The surface of the transcriptional regulator HosA that this binder covers is mostly helical. One helix presents a methionine and two valines among acidic and basic side chains, and a neighboring helix adds a phenylalanine and a glycine, followed by a proline in a loop.

The sequence of HosA, from Comamonadaceae, is: MRKPLKVKLDYVTVTLDVMNERVKSQASSIYERECGVTLREVRLLRFIGSEPGLTLTRLIEQTYLEKTLASKAITALVRRGLVVRSVGTEDARQINLELTDAGVDTVMSAEPIGRFAESTFRSALTAEEQAVFERCLQKLIQSGDEIVARVEEHLLRSRARRAA

The starting design, an 85-residue minibinder, is: MDVDDFFQDDFARKLFRYLYREYRKHWSSKFSKKDRRKLLIKLFRKFLSQNDEDKDFSEEEIEFYVSQFEDFTSFFRNRDFFKHR

A model of the two together, with the target as the first chain:
Amino acid sequence: MRKPLKVKLDYVTVTLDVMNERVKSQASSIYERECGVTLREVRLLRFIGSEPGLTLTRLIEQTYLEKTLASKAITALVRRGLVVRSVGTEDARQINLELTDAGVDTVMSAEPIGRFAESTFRSALTAEEQAVFERCLQKLIQSGDEIVARVEEHLLRSRARRAA
Amino acid sequence: MDVDDFFQDDFARKLFRYLYREYRKHWSSKFSKKDRRKLLIKLFRKFLSQNDEDKDFSEEEIEFYVSQFEDFTSFFRNRDFFKHR
């Protein structure tokens, strides 16, 4: 094509990443000061507290954390006395994660902070906008799972056209 | 009692530690929501007996504490972000 290519440089995925990192950084500072844990640690404690018999494998599946990162974070929480590993009641070969009393206390201290932060974040949107946004997020999560296949198909078609 | 005061309250903290430990011992994926709630109410009353808490709790007070614990333990169960896991 002889005309200058009009390039769009504002990718929505970059905007989402920037928004997420800003919120996480601000939230983590507050949790560290008020509860002695990072945002990642609070999230892990909440996952462990919400599902009986949670294993590291299932935690990784639910959070999409990289395995080594998740393992290190859990080991740190165990060392700090917030989490214990236990032998599974249904399968003694499984190692389950459980909150200690201190872990329960930590999540309870974090709860009002998390609820207020979530409510404040959502207040930028009307109820209608929030409902639409949640639907859009679900659609984009599903679409993201197919990206590799779609890009590979596009590249194959592009290569075929040039060869013809 | 507002949410901030509840999560800092000594009684609520003792109760939640107890419920978390005992509820996990009896939890079953086959329990309906009604079955789980019945279990929590039973455990709540057992906690009161074991800790010399002879205060008569109204049905509304019992419902409040049980509901707060259910919310505490159901954080991701009502969000199906990962349907293909």

None of these binders has been made or assayed, so every structure and every effect on binding is a prediction.

At the start, the binder's F7 (helix 1), R13 and F16 (helix 2) and F72 (helix 4) surround target M108. Further along helix 2, R17, R21 and R24 form salt bridges with target D105, D101 and E98, respectively. The loop after helix 4, the binder's tail, lays F75 and F76 against target R46 and F47. Each round makes several mutations in the baseline, the best binder so far, so an outcome belongs to the whole set.

Round 1 makes F16M, W27K, F76L and R85G, and the predicted effect is negative. M16 still meets target M108 and L76 still meets target F47, but K27 loses most of the tryptophan's contact with target P52. Position 85 has no stable partner either way. Giving up three aromatic rings probably reduces the buried surface, and the starting design remains the baseline.

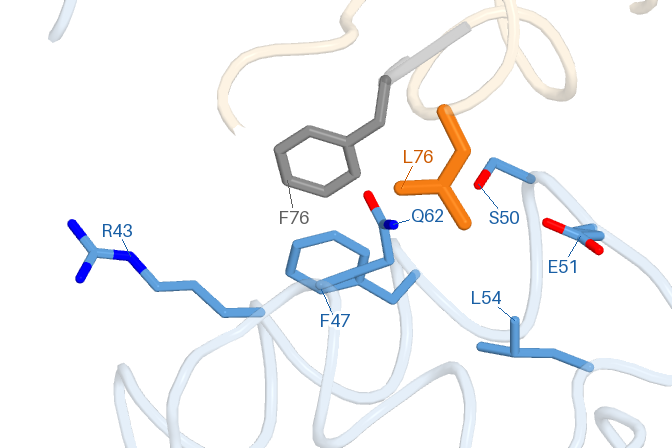
F76L is shown near target F47, S50 and Q62, with the old side chain gray, the new one orange and target residues blue. These views use one predicted model apiece and draw its polar contacts as dashes; the description keeps to bonds found in a majority of the models.

Round 2, with F72M, R79Y, F82K and K83V, is superior by the score. M72 keeps the contacts with target V107 and M108, adds target E111, and hydrogen-bonds through its backbone to target R46. Y79 removes a positive charge from beside target R122 and rests on target L137 and I141. K82 lets go of target Q62 and Y64, though V83 picks up the former, and F81 leaves target Q138. A more adaptable side chain at 72 and less repulsion at 79 may outweigh those losses. All four mutations enter the baseline.

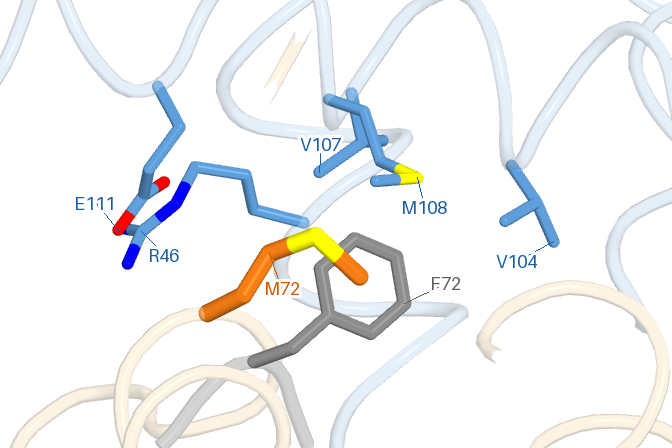
F72M is shown with target R46, V107, M108 and E111.

In round 3, F7Y, R24G, F75G and F76A are together predicted to be neutral. Y7 retains its packing and adds a hydrogen bond to target R115, which also gains a salt bridge from binder D71. On the other hand, the salt bridge to target E98 disappears, as do both ring contacts with target F47. Gains and losses seem to cancel, and the baseline is unchanged.

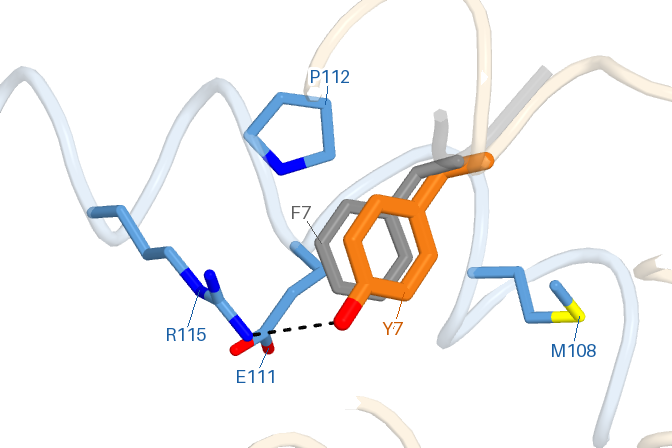
F7Y is shown among target M108, E111, P112 and R115.

Round 4 brings A12N, R17G, T73I and D80Y, a set predicted to be strongly deleterious. Glycine cannot replace R17's salt bridge to target D105 or its packing on target D101 and V104. The binder shifts, and its F7 and R13 come off target M108. New contacts, from I73 to target S50 and from Y80 to target R43 and T63, apparently do not compensate.

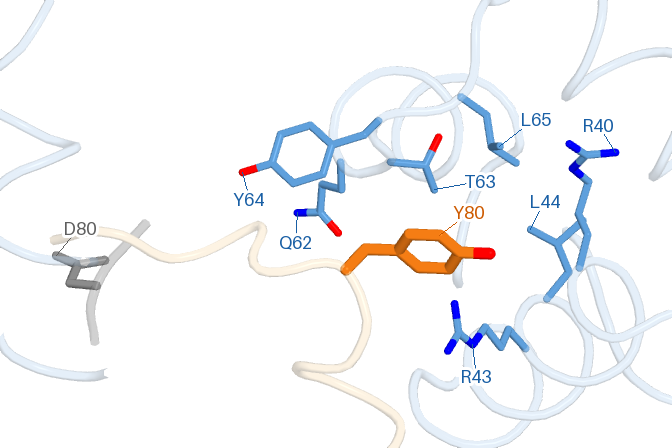
D80Y is shown near target R43 and T63, with the old binder overlaid on the new pose.

For F7V, Q8E, Y20W and D80T in round 5, the predicted effect is sharply negative. The variant cannot be placed reliably, so only the old contacts offer clues. F7 spans target M108, E111, P112 and R115, probably too wide a patch for valine. Y20 lies against target G49, L99 and V104 and hydrogen-bonds to the backbone of that leucine, a fit that the bulkier tryptophan, lacking a hydroxyl, may not reproduce.

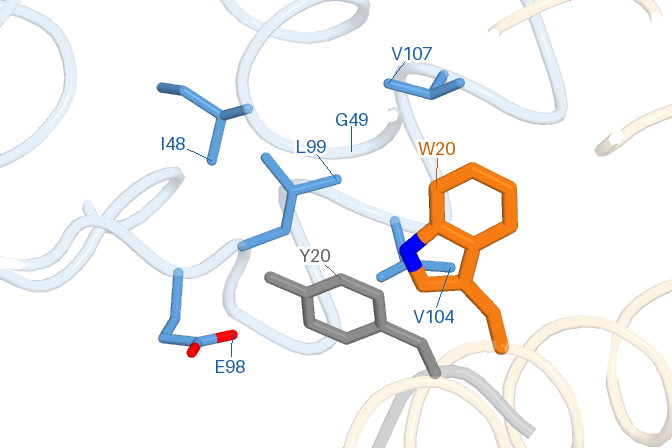
Y20W is shown with target G49, L99 and V104.

Round 6 combines A12L, R17H and N78H and is far inferior by the score. Again no dependable pose emerges. In the baseline, A12 only grazes target M108 and N78 has no lasting contact, so suspicion falls on position 17. Histidine is shorter than arginine and mostly uncharged, making it a poorer partner for target D105.

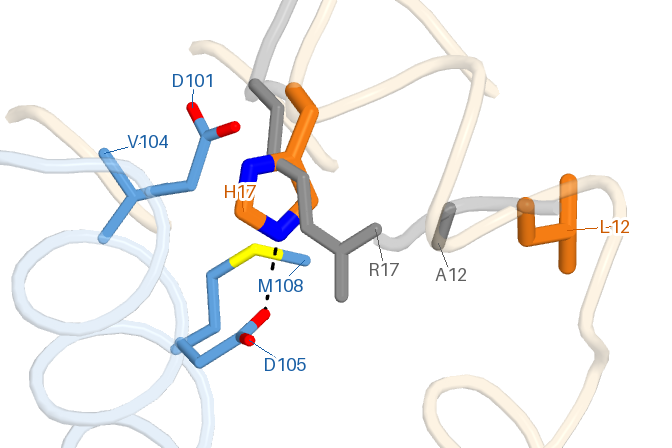
R17H and A12L are shown beside target D101, V104, D105 and M108.

The round 7 set, Q8Y, M72L and F75G, is predicted to be deleterious. Y8 gains contact with target S109, and L72 packs where methionine does, but the backbone hydrogen bond to target R46 is lost. G75 gives up target F47. Since F75G is also part of the neutral round 3, the branched leucine may contribute, though nothing isolates it.

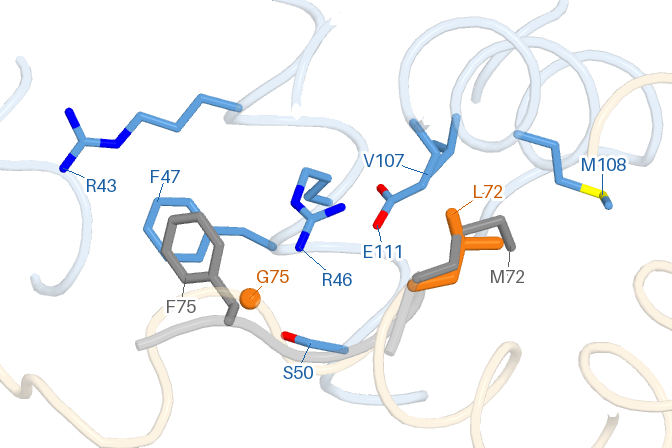
M72L and F75G are shown with target R46, F47, V107 and M108.

Round 8 introduces R24S, D71K and H84Y, and the predicted effect is positive. S24 trades the salt bridge with target E98 for contact with target P52, while Y84 gives an unengaged tail position a partner in target Y64. K71 lies along target R115 despite their like charges. M72's bond to target R46 and Y79's contact with target L137 are lost. Added packing may outweigh the poorer electrostatics, but the contacts do not fully explain the gain. All three mutations are carried forward.

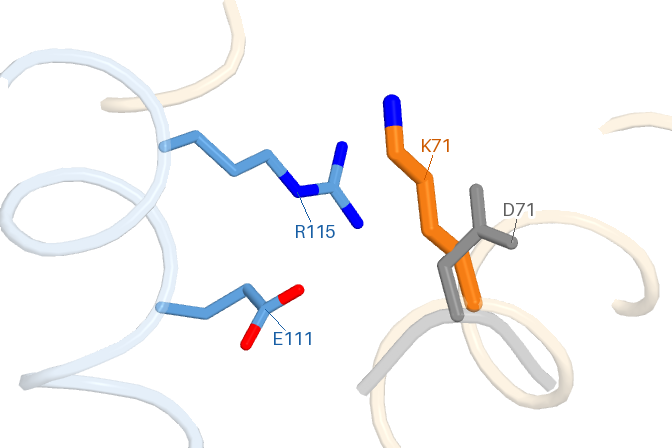
D71K is shown next to target E111 and R115.

With K71Q, F75M and F81W, round 9 is inferior to the new baseline by the score. Q71 replaces the like-charge pairing with a hydrogen bond to target R115, which looks favorable. However, the baseline's F75 now covers target R46 and F47 and bonds through its backbone to target S50, whereas M75 only skims that patch. W81 also loosens the contact with target I141, so lost tail packing is the likely cost.

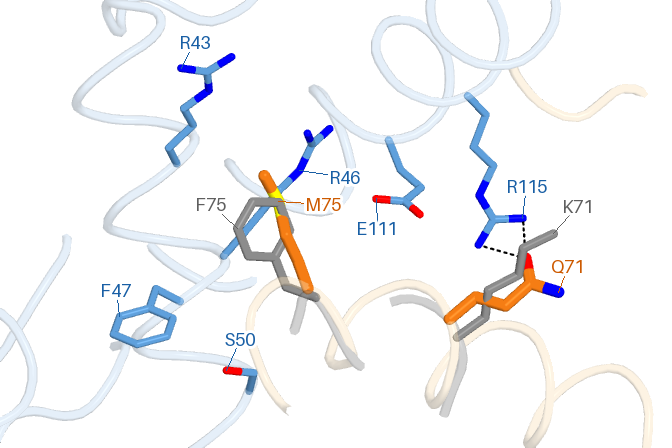
F75M and K71Q are shown with target R46, F47, S50 and R115.

Round 10 tries A12L, Y23L, F76L and Y79N, with a strongly negative predicted effect. The three leucines reach target M108, P52 and F47, respectively, and N79 loses only a faint contact with target R122. The binder shifts, and its R77 gains a salt bridge to target E51. These contacts do not account for so large a drop.

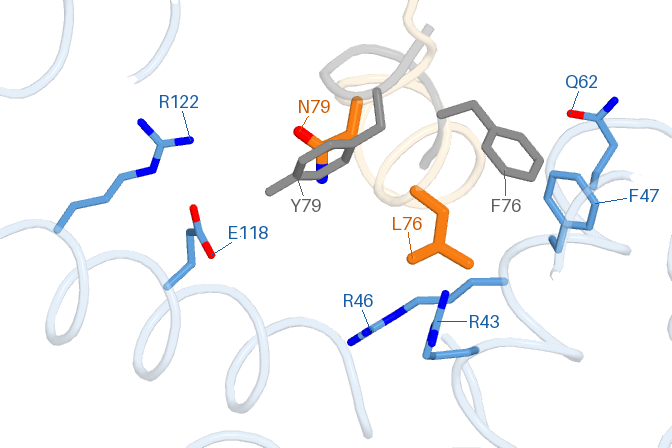
F76L and Y79N are shown near target R46, F47 and R122.

Y20R, Q68S, M72I and Y79P, in round 11, are predicted to be highly deleterious. The model finds no trustworthy placement. Arginine would bring a charge into Y20's largely nonpolar site, and serine is probably too short to keep Q68's hydrogen bond to target R115. Isoleucine in helix 4 and proline in the tail could also disturb the binder's backbone.

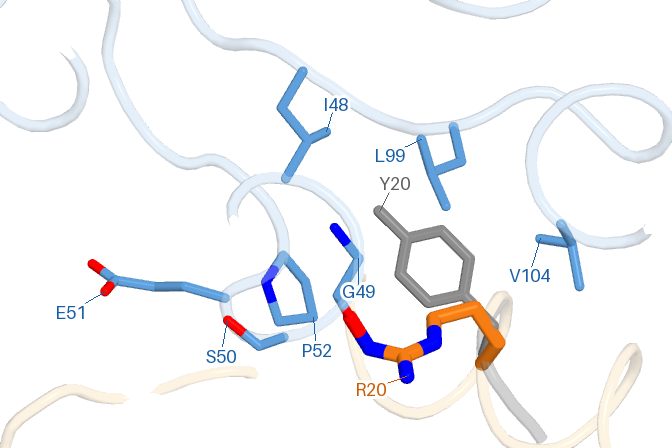
Y20R is shown among target G49, P52, L99 and V104.

Round 12 makes W27L, M72N and N78S, and the variant is greatly inferior by the score. Its pose is too uncertain to read. Asparagine would put a short, polar group where M72 covers target V107 and M108, a plausible penalty, and leucine offers target P52 less surface than tryptophan does.

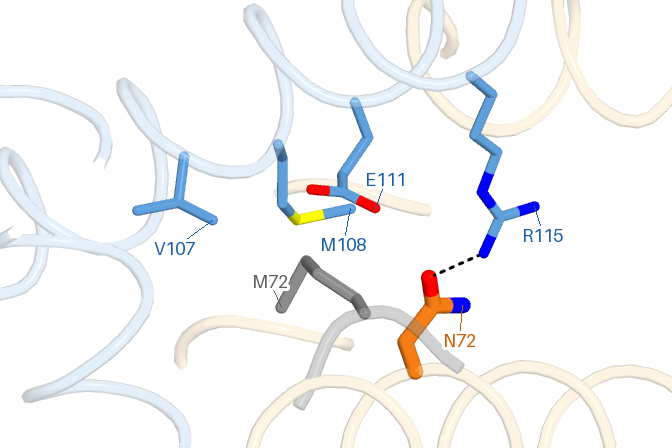
M72N is shown with target V107, M108 and E111.

In round 13, the predicted effect of Q8T, R17H, W27I and F75Y is strongly negative. H17 hydrogen-bonds to target D101 and D105, but the salt bridge is gone. The binder moves, R13 loses its hydrogen bond to target S109, I27 hardly reaches target P52, and Y75 keeps only target R46. As in round 6, histidine seems a poor substitute for arginine, although other losses accompany it.

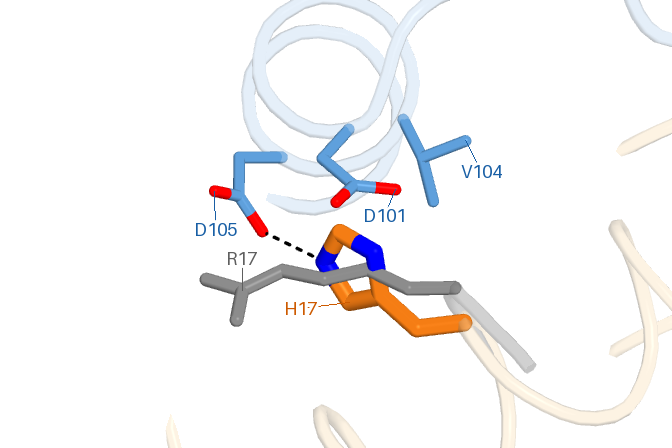
R17H is shown beside target D101, V104 and D105.

Round 14, comprising V3I, Q68A, F76M and V83I, is predicted to be deleterious. A68 cannot form glutamine's hydrogen bond to target R115, and I3, though larger than valine, makes less contact with target P112. M76 stays on target F47, and position 83 has no stable partner before or after. The changes at 3 and 68 are thus the more visible explanation.

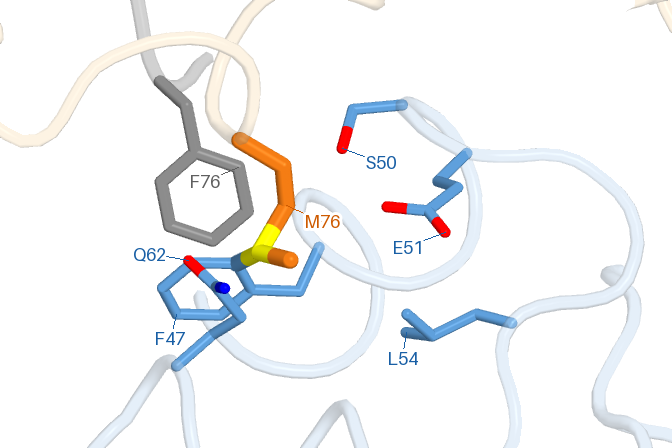
F76M is shown near target F47, S50 and Q62.

K71A, F75E and F76M leave round 15 inferior by the score. A71 removes the like charge beside target R115, but also most of the packing there. In a shifted pose, E75 forms no salt bridge with target R46 and M76 comes off target F47. This suggests that the patch rewards a broad nonpolar face more than a complementary charge.

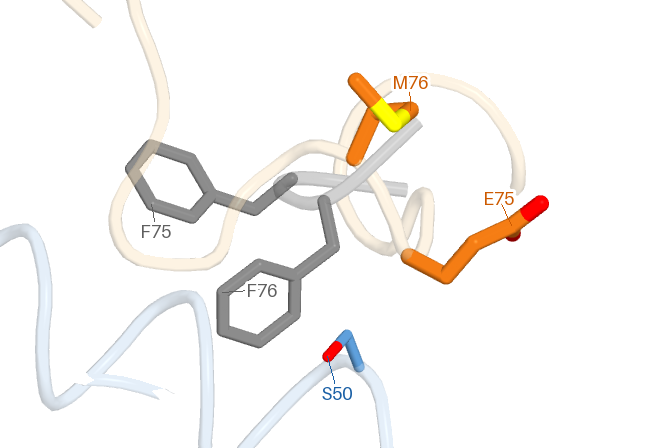
F75E and F76M are shown by target S50, with the old binder overlaid on the new pose.

Round 16 applies F7I, Q8T, F76T and N78Q, which are predicted to be severely deleterious. No reliable complex results. Q8 and N78 are marginal in the baseline, so the likelier cause is the loss of two rings, F7 from around target M108 and F76 from target F47, in exchange for shorter, branched side chains.

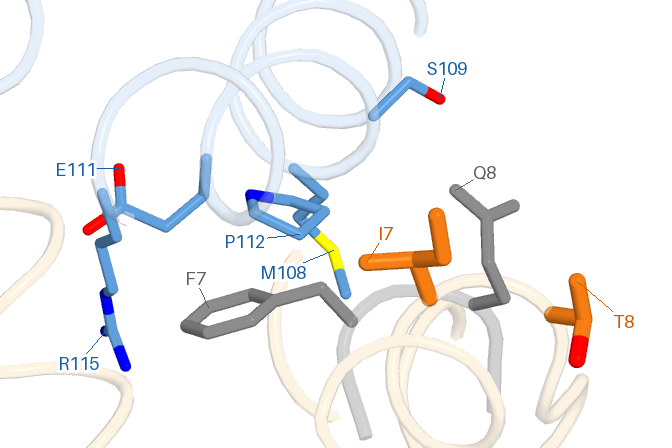
F7I and Q8T are shown with target M108, S109, P112 and R115.

For round 17, with F7Y, S24G, F75G and F76A, the predicted effect is negative. Y7 again hydrogen-bonds to target R115, but G24 only brushes target P52, positions 75 and 76 disengage, and the binder shifts. The same residues are neutral as a set in round 3. F75 makes more extensive contact in the present baseline, which may be why removing it now appears costlier.

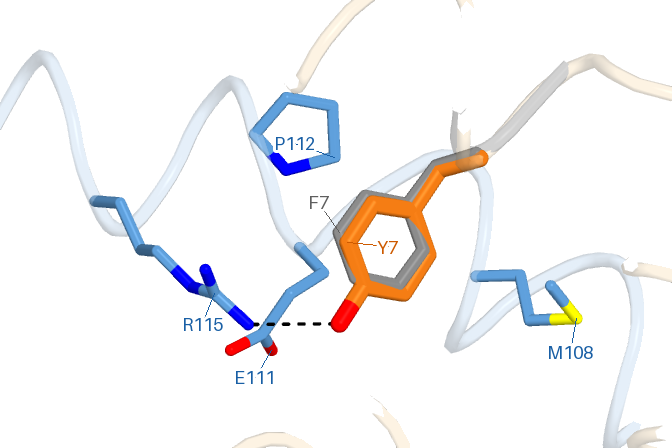
F7Y is shown against target M108, E111, P112 and R115.

Round 18 makes D4M, R13D and R17N and is far inferior by the score. The variant has no well-defined placement. In the baseline, D4 is peripheral, while both arginines contact target D105. Making one acidic and the other neutral probably replaces attraction to this acidic stretch with repulsion.

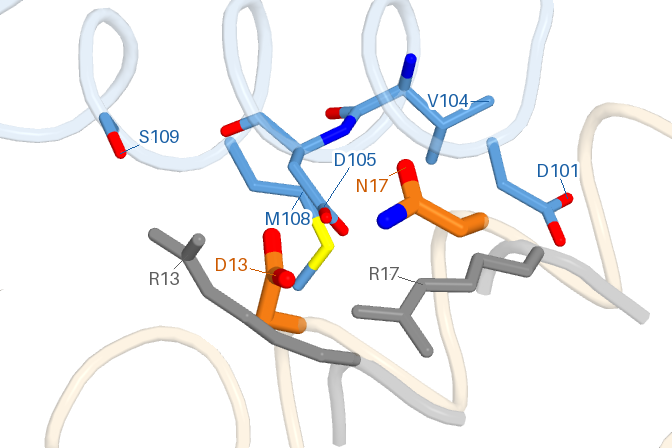
R17N and R13D are shown near target D101, D105 and S109, with the variant overlaid on the earlier design's pose.

The best design overall is the one from round 8, which carries R24S, D71K, F72M, R79Y, F82K, K83V and H84Y. It is far superior to the start by the score, and its interface is predicted with confidence.

Its sequence is: MDVDDFFQDDFARKLFRYLYREYSKHWSSKFSKKDRRKLLIKLFRKFLSQNDEDKDFSEEEIEFYVSQFEKMTSFFRNYDFKVYR

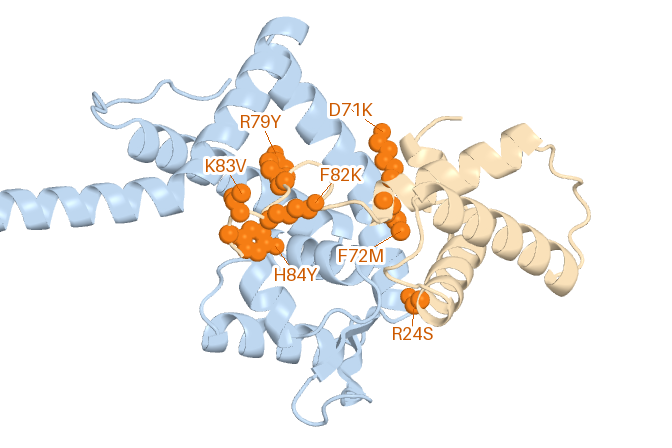
The whole final complex is shown with HosA pale blue, the binder pale orange and the side chains that differ from the start as orange spheres.

The predictions favor a binder that encloses target M108 with large nonpolar side chains: an aromatic ring at 7, phenylalanine at 16 and methionine at 72. On helix 2, they favor arginines at 13, 17 and 21 facing the acidic stretch around target D101 and D105, and a tyrosine at 20 that reaches the backbone of target L99. Every set that replaces R17 or Y20, or removes the ring at 7, fares much worse, though none of these changes is tested alone.

Around that core, the favored design sets Y23, S24 and W27 on target P52, Q68 against target R115, F75 and F76 over target F47, and Y84 on target Y64. Charge pairing seems less important at 24 and 71, where the best design gives up a salt bridge and tolerates a like charge. The predictions argue against shrinking the interface aromatics, putting a short polar residue at 72, and neutralizing or reversing the charges at 13 and 17. Extra contacts at the rim are not expected to make up for losses in the core.